Side chain chemistry for a minibinder against a Kazachstania Roadblock/LAMTOR2 domain

This site asks a binder to solve two chemical problems at once. It has an exposed strand edge, whose backbone needs hydrogen-bond partners, and beside it a helical surface where hydrophobic side chains mix with polar and charged ones. Covering the greasy parts means finding partners for any polar groups that lose their water along the way.

The target is a Roadblock/LAMTOR2 domain-containing protein from Kazachstania, possibly just one domain of it. Every structure and change in binding described here comes from computation, with nothing measured at the bench.

Target sequence: MIDSANVKALLENTLNGISCQNVPFRTNALSSSVVLSSKNGSIISYAIDNSNPESSTSLSNLKMMSLLSKDKWNDDESQPSEQTTKSCYQYQWNAKGTGYKTRIYTYEIEELHSCLAQIPGSDLILLFVADSSFPYGLLVLKMKQALLAFHDMYGYKLG

Starting minibinder, 65 residues: NTTYLIYKDVVAELEPIKDLNGRDRYRLTIKRNGVTLTTDIDREEDFYPSVEDYIKLDVDIALQQ

This is the structural model for those sequences.
């Protein structure tokens, strides 16, 4: 059983927008972040940004975005040969003699940007949802950071 | 040709590559403390706000971990 309080805290931390002291550029926060079952797309844990009530999403809408993103992911993982380069990013890292890799996907769904990747070796998918002003490349950067932060879940299997 | 940027003692390597459809892309490689991070990147939208700033953001994010 996943420690739900720890997962929720990690997801809430992922909502923060990108900012850096040495770069005069900032993004808005993510609309939401989600851990999904890779088996059926059900939501295991989620966080929703409520700082802008007019752009805040509902849980019902998040469930829809999760299922639609998972469905696109299923197609791309099962038949990867015809993808455009804009929708799939090969991400790999090596640490202490152990290599990890995943594919990070970006999708446009109902004028929102989604970004998702399987947490390495696990039955879990990490999903970000952002408004259309959030550049896809920066969503990929956030996913790269988040995957490192979720390292305790590498290899986690749902029973 | 491969471009290199050194930022906060991290070497970032930007290699021009071609995808399966012959489109221009880049492979960004960041190495620090025995960890190598490699991402294929779309050229146009991925380099926002600029190539240099994008790489600095990527390095800063990697260092926050």
């Amino acid at each position: 059983m996943i420690d739900s309080a720890n997962v929720k805290a990690l997801l809430e931390n992922t909502l923060n927008g990108i900012s850096c002291q040495n770069v005069p550029f900032r993004t808005n926060a993510l609309s939401s972040s989600v851990v999904l079952s890779s088996k059926n797309g059900s939501i295991i844990s989620y966080a929703i940004d409520n700082s802008n009530p007019e752009s805040s999403t509902s849980l019902s809408n998040l469930k829809m975005m999760s299922l639609l993103s998972k469905d696109k992911w299923n197609d791309d993982e099962s038949q990867p040969s015809e993808q455009t380069t804009k929708s799939c990013y090969q991400y790999q890292w090596n640490a202490k003699g152990t290599g990890y890799k995943t594919r990070i996907y970006t999708y446009e769904i109902e004028e929102l940007h989604s970004c998702l990747a399987q947490i390495p070796g696990s039955d879990l998918i990490l999903l970000f949802v952002a408004d259309s002003s959030f550049p896809y490349g920066l969503l990929v950067l956030k996913m790269k950071q988040a995957l490192l932060a979720f390292h305790d879940m590498y290899g986690y299997k749902l029973g | 040709n491969t471009t290199y940027l050194i930022y906060k003692d991290v070497v970032a390597e930007l290699e021009p590559i071609k995808d399966l459809n012959g489109r221009d892309r880049y492979r960004l490689t960041i190495k620090r403390n025995g960890v190598t991070l490699t991402t294929d990147i779309d050229r146009e939208e991925d380099f926002y706000p600029s190539v240099e700033d994008y790489i600095k953001l990527d390095v800063d994010i990697a260092l926050q971990q």

In the starting model, the binder's fourth strand and the loop before it run along target Gln90, Gln92 and Asn94. The binder's helix lies against target Leu141 and its neighbours, while the loop leading into that helix reaches target Phe25 and Pro135. Each design below is made from, and compared with, the best one so far, which I call the incumbent. Edits always refer to the binder.

1. D53F is a probable impairment to binding. Asp53, on the binder's helix, rests against target Val23, so a hydrophobic replacement seems reasonable on paper. With phenylalanine, however, the model finds no reliable placement for the binder. The ring may be too bulky here, or the position may need to stay polar and solvated.

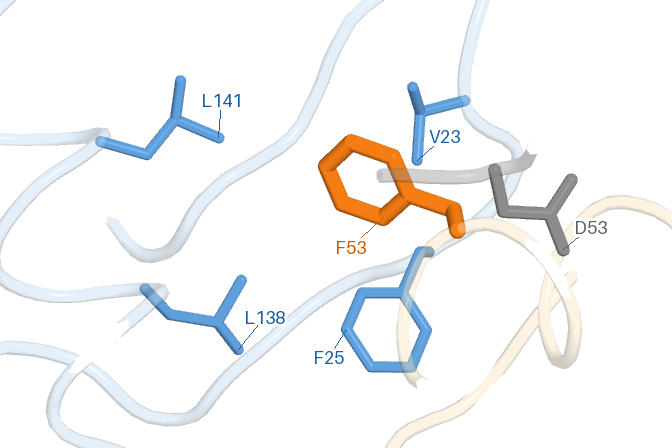
The D53F edit, with the old side chain in gray, the new one in orange, and target Val23, Phe25, Leu138 and Leu141 in blue. The close-ups each come from a single predicted structure, whose polar contacts are dashed; some don't hold up in repeat predictions, and the text doesn't count them.

2. The predicted affinity with D58L trails that of the incumbent. Asp58, also on the helix, touches target Leu141 and forms a salt bridge with target Lys144. Leucine could suit the hydrophobic neighbour but offers nothing to the lysine's charge, and the docking becomes uncertain. Loss of the salt bridge is the likely cause.

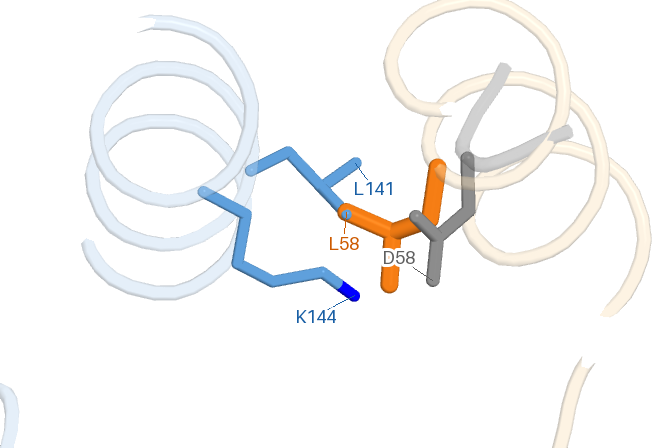
D58L laid onto the earlier design's pose, beside target Leu141 and Lys144.

3. Predicted affinity for the D58V variant goes down. Valine is smaller than leucine and less comfortable in a helix, and it too leaves the complex poorly defined. Since both hydrophobic replacements lose, I infer that the carboxylate facing target Lys144 matters more than extra grease near Leu141. The starting design remains the incumbent.

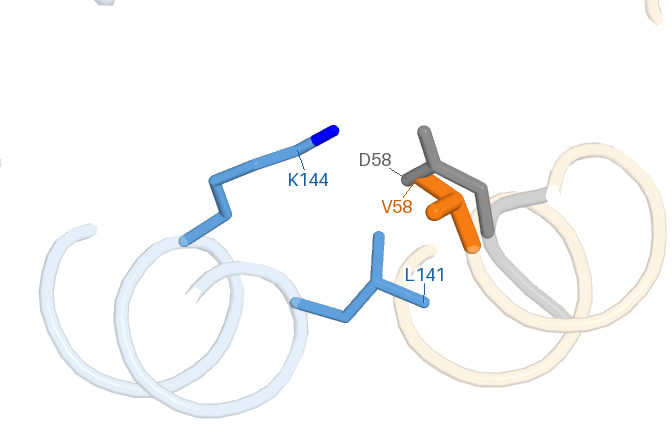
D58V superimposed on the earlier design's pose, with target Leu141 and Lys144.

4. The next edit is V35L, and the computed outcome for binding is an improvement. Val35 sits in a binder loop and only grazes target Trp93, Asn94 and Ala95; leucine just brushes Asn94 and Ala95. Elsewhere, binder Asn21 gains a hydrogen bond to the backbone of target Ser81, and binder Thr39 loses contact with target Tyr89. The local contacts do not explain the gain, which may come from how the loop settles. V35L is carried forward.

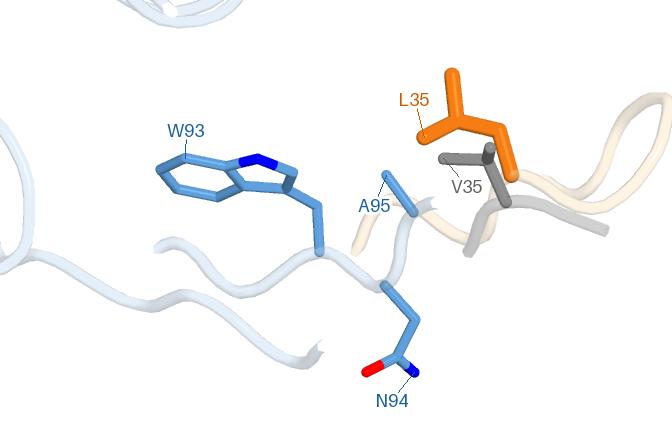
V35L next to target Trp93, Asn94 and Ala95.

5. The I30P+T39E+D40T variant looks like a far better binder than the incumbent in the prediction. Position 30, in the third strand, has no lasting target contact before or after. In the fourth strand, Thr39 starts out hydrogen bonded to target Lys144, and Asp40 pairs its backbone with target Gln90. Afterwards, Glu39 pairs its backbone with target Gln92, and Thr40 takes over both the packing and the hydrogen bond at Lys144. Binder Thr38 now lies against target Tyr91 and Trp93, suggesting that the strand has slipped along by one residue. Binder Arg25 also gains a bond to the backbone of target Thr85, while bonds from binder Asn21 to target Ser81 and binder Gln64 to target Gln145 disappear. The new alignment may fit better, but no single edit can take the credit. All three are kept.

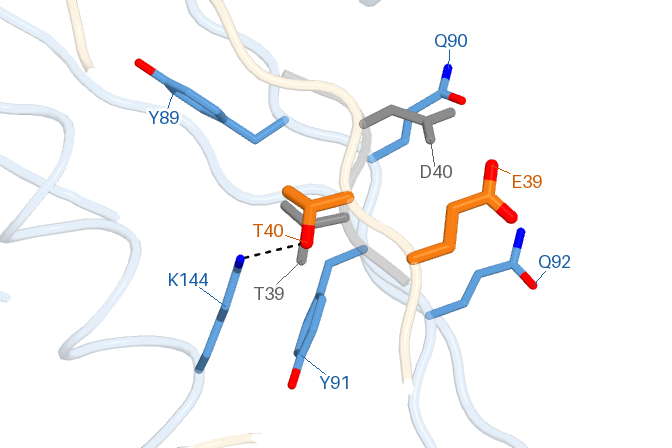
T39E and D40T with target Tyr89, Gln90, Tyr91, Gln92 and Lys144.

6. Following Q65H, modelled affinity decreases relative to the incumbent. Gln65, the binder's last residue, hydrogen bonds to the backbone of target Asn94 and nestles against Asn94 and Leu148. Histidine makes only glancing contact with them. Its rigid ring probably cannot put a polar group where the flexible amide does, so Gln65 stays.

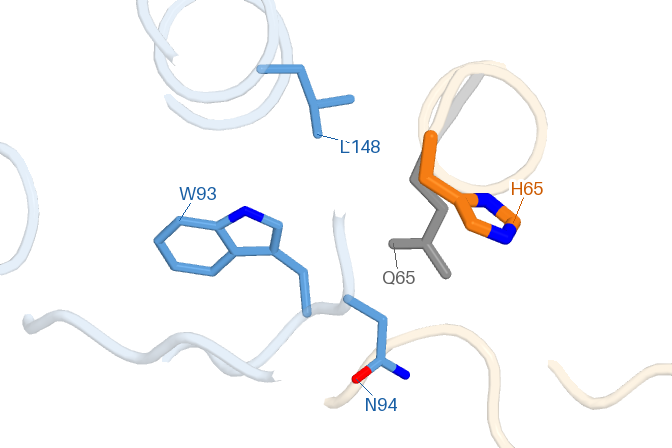
Q65H near target Trp93, Asn94 and Leu148.

7. Y48L is a probable impairment, and the predicted loss is large. Tyr48, in the loop before the binder's helix, covers target Pro135 and Leu138. With leucine there is no dependable bound arrangement. Aromatic rings stack well against proline, so this patch seems to need a broad, flat face that leucine cannot supply.

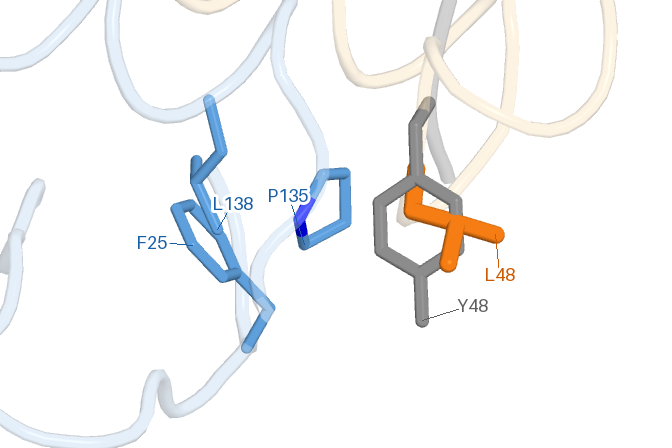
Y48L with target Phe25, Pro135 and Leu138.

8. The expected affinity of L37V+P49D+Y54I falls far short of the incumbent's. In the binder's loops, Leu37 makes a backbone hydrogen bond to target Asn94 and Pro49 sits against target Phe25. On its helix, Tyr54 covers target Gly137 and Leu141. The variant cannot be placed with confidence. A charge beside Phe25 could hurt, as could removing a ring from the space that glycine leaves open, but these effects cannot be separated from each other or from L37V.

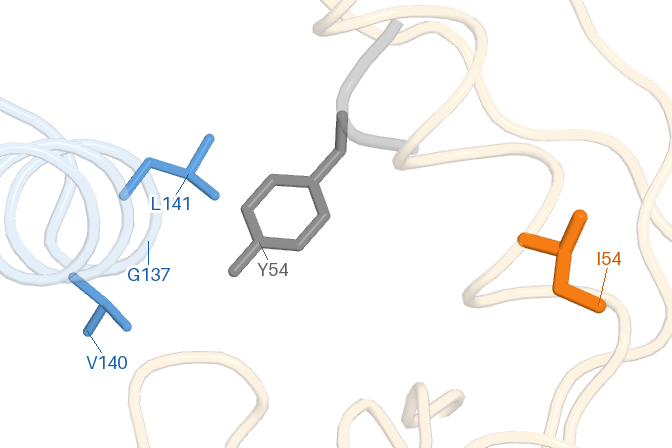
Y54I laid onto the earlier design's pose, with target Gly137, Val140 and Leu141.

9. Predicted affinity for D19Y+I61V+Q64M drops sharply. Binder Asp19, in the second strand, only skims target Thr84 and Thr85, and Gln64 on the helix is similarly marginal at target Gln145 and Leu148. Ile61 is well engaged, lying against target Leu141, Lys144 and Gln145. The variant has no convincing docked structure. Shortening Ile61 is my first suspect, although this design does not isolate it.

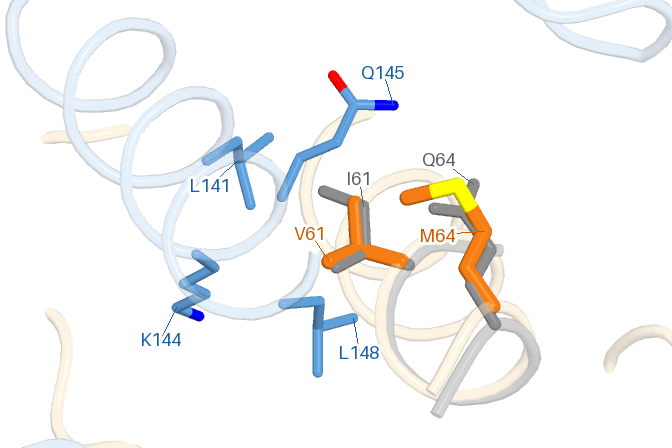
I61V and Q64M overlaid on the earlier design's pose, with target Leu141, Lys144, Gln145 and Leu148.

10. The binder receives Y7F, and the computed result is a steep decline in binding. Tyr7, on the first strand, touches target Asn22 and hydrogen bonds to it. Phenylalanine lacks only the hydroxyl, yet the binder's position becomes uncertain. That points to the hydroxyl as important, plausibly through its bond to Asn22, though it could also support the binder's own fold.

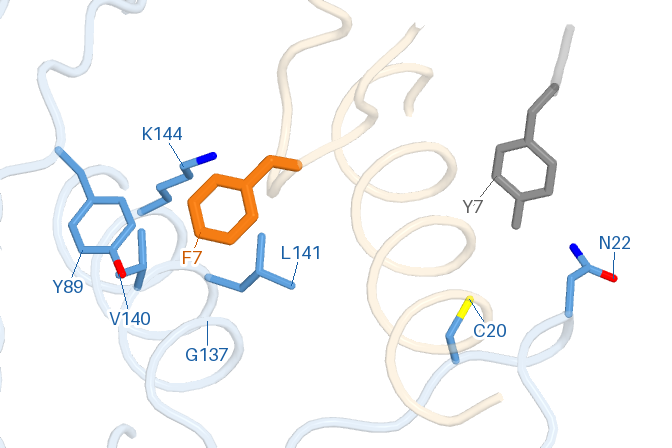
Y7F placed on the earlier design's pose, with target Cys20, Asn22, Tyr89, Gly137, Val140, Leu141 and Lys144.

11. In the model, L57K looks like a much worse binder than the incumbent. Leu57 projects from the helix into a hydrophobic cluster formed by target Cys20, Val23 and Leu141. No trustworthy complex emerges with lysine. It would presumably have to bury its charge among side chains that cannot compensate for the lost water.

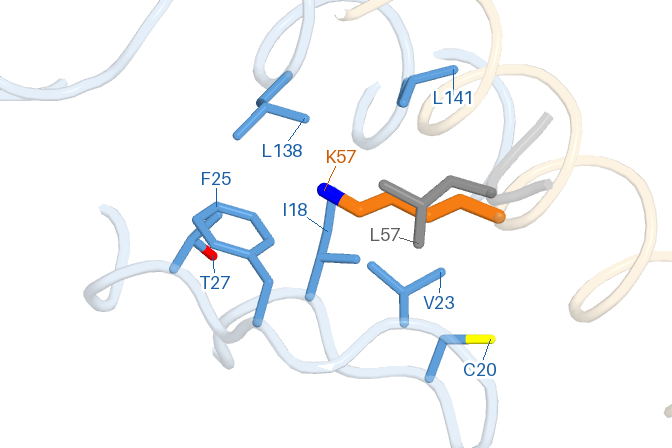
L57K laid onto the earlier design's pose, with target Ile18, Cys20, Val23, Phe25, Thr27, Leu138 and Leu141.

12. With D42L, computed affinity increases over the incumbent. Asp42, on the fourth strand, hardly reaches target Tyr89, whereas leucine settles against it. Binder Tyr54 also picks up contact with target Leu138. A nonpolar side chain likely suits the aromatic ring better than a carboxylate does, and unlike Asp58, this aspartate has no salt bridge to the target to give up. D42L joins the incumbent.

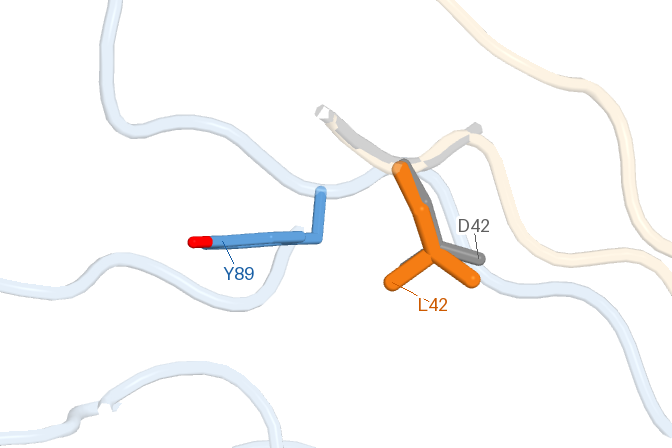
D42L beside target Tyr89.

13. E39P is predicted to be a severe impairment. Binder Glu39 pairs backbone to backbone with target Gln92, but proline has no amide hydrogen to donate and merely grazes target Gln90. The damage extends along the strand: binder Leu37 and Ile41 lose their backbone bonds to target Asn94 and Gln90, and binder Thr38 leaves target Trp93. New contacts from Thr38 to the Gln92 backbone and from binder Leu57 to target Val23 do not make up for this. Disrupted strand pairing is the natural explanation.

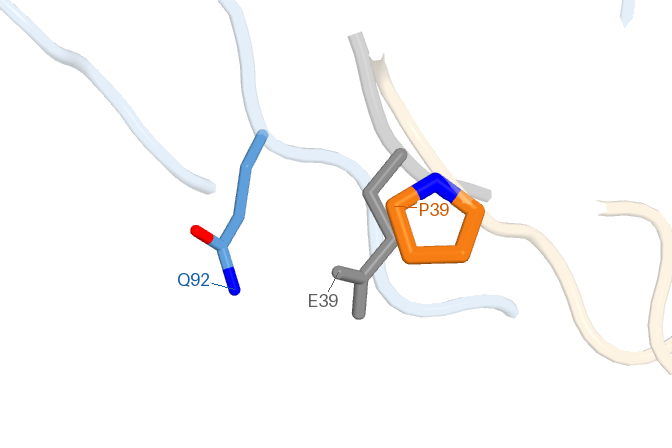
E39P opposite target Gln92.

14. The modelled affinity of L37S lags far behind the incumbent's. Leu37, in the loop before the fourth strand, bonds to target Asn94 through its backbone, which serine could also do. Even so, the variant has no well-defined binding mode. The contacts do not account for this; perhaps leucine helps hold the loop in shape.

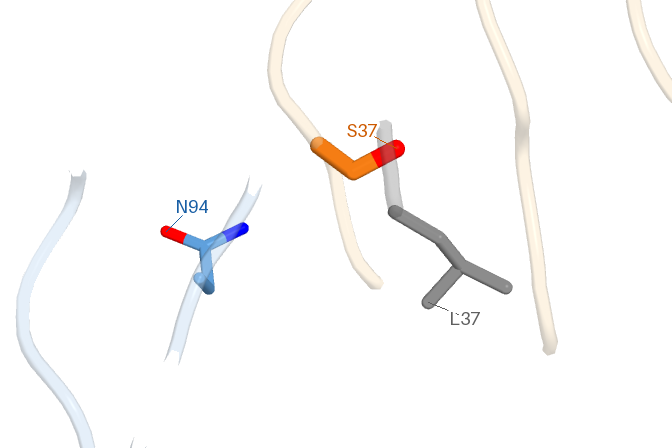
L37S superimposed on the earlier design's pose, beside target Asn94.

15. Predicted affinity for T38L goes down a long way. Both threonine and leucine at this loop position lie against target Tyr91 and Trp93, but with leucine the neighbouring binder Leu37 loses its backbone bond to target Asn94. The larger side chain may push the loop away, or threonine's preference for an extended backbone may be what keeps it aligned.

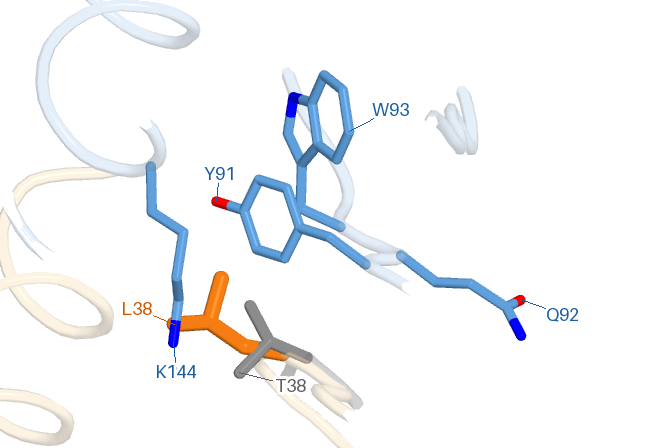
T38L with target Tyr91, Gln92, Trp93 and Lys144.

16. The edit here is E39I, and the expected outcome is a large decline in binding. Isoleucine keeps the amide hydrogen needed to pair with target Gln92 and usually suits strands, yet the model cannot settle on a complex. Backbone chemistry alone therefore cannot explain both losses at position 39. The glutamate side chain may contribute in a way that the contacts do not reveal.

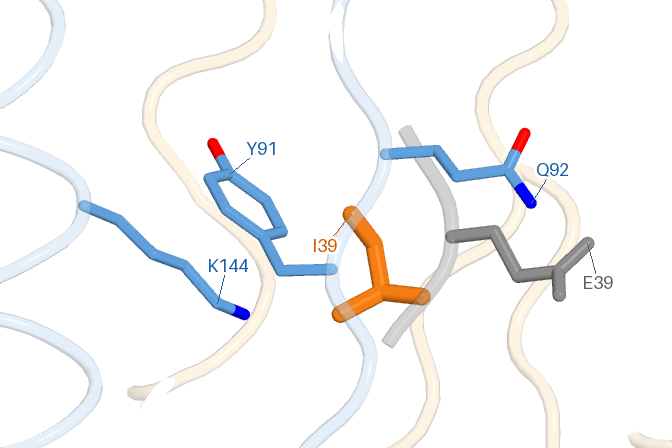
E39I overlaid on the earlier design's pose, with target Tyr91, Gln92 and Lys144.

17. The R43K variant is predicted to bind neither better nor worse than the incumbent. Arg43, in the loop after the fourth strand, hydrogen bonds to target Tyr89, and lysine does the same. Either long, positively charged donor appears adequate. With no clear gain, Arg43 is retained.

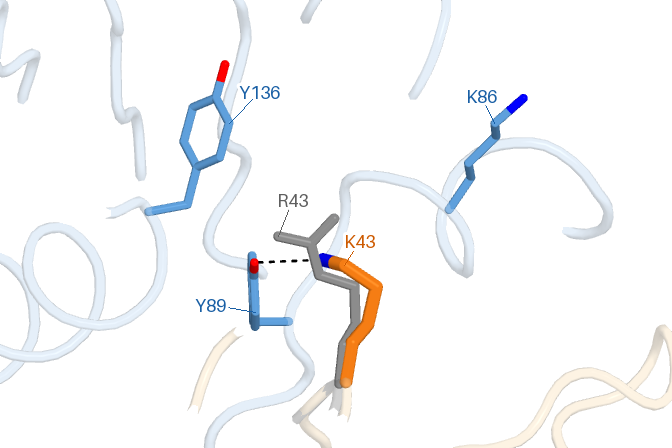
R43K near target Lys86, Tyr89 and Tyr136.

The best design overall is design 12, which carries I30P+V35L+T39E+D40T+D42L. It is predicted to bind far better than the start, and its interface is modelled with confidence.

Final sequence: NTTYLIYKDVVAELEPIKDLNGRDRYRLTPKRNGLTLTETILREEDFYPSVEDYIKLDVDIALQQ

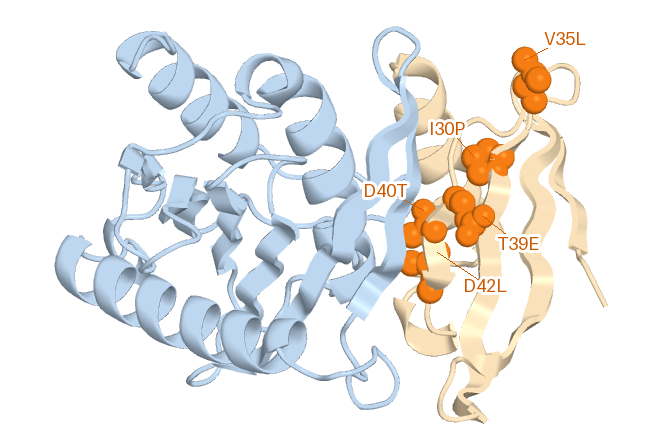
The whole final complex, with the target in pale blue, the binder in pale orange, and side chains that differ from the start as orange spheres.

The predictions favor a binder that keeps its backbone paired with the target's strand edge: binder Leu37, Glu39 and Ile41 against target Asn94, Gln92 and Gln90. Along that stretch, they favor a compact Thr38 against target Tyr91 and Trp93, and a hydrophobic Leu42 on target Tyr89. Binder Thr40 supplies a hydrogen bond to target Lys144, though its benefit is seen only together with Pro30 and Glu39. Leucine is preferred to valine at position 35, and either arginine or lysine serves at 43.

Over the helical surface and nearby loops, the favored binder has an aromatic Tyr48 on target Pro135, Pro49 on target Phe25, and Tyr54, Leu57 and Ile61 around target Leu141. Polar partners border that patch: binder Asp58 for target Lys144, Gln65 for the backbone of target Asn94, and the Tyr7 hydroxyl, which reaches target Asn22 in earlier models. The predictions argue against proline or isoleucine at 39, serine at 37, extra bulk at 38 or 53, and a buried charge at 57. Added hydrophobicity is favored where a loosely engaged side chain faces target Tyr89, but disfavored where it replaces the salt bridge to Lys144.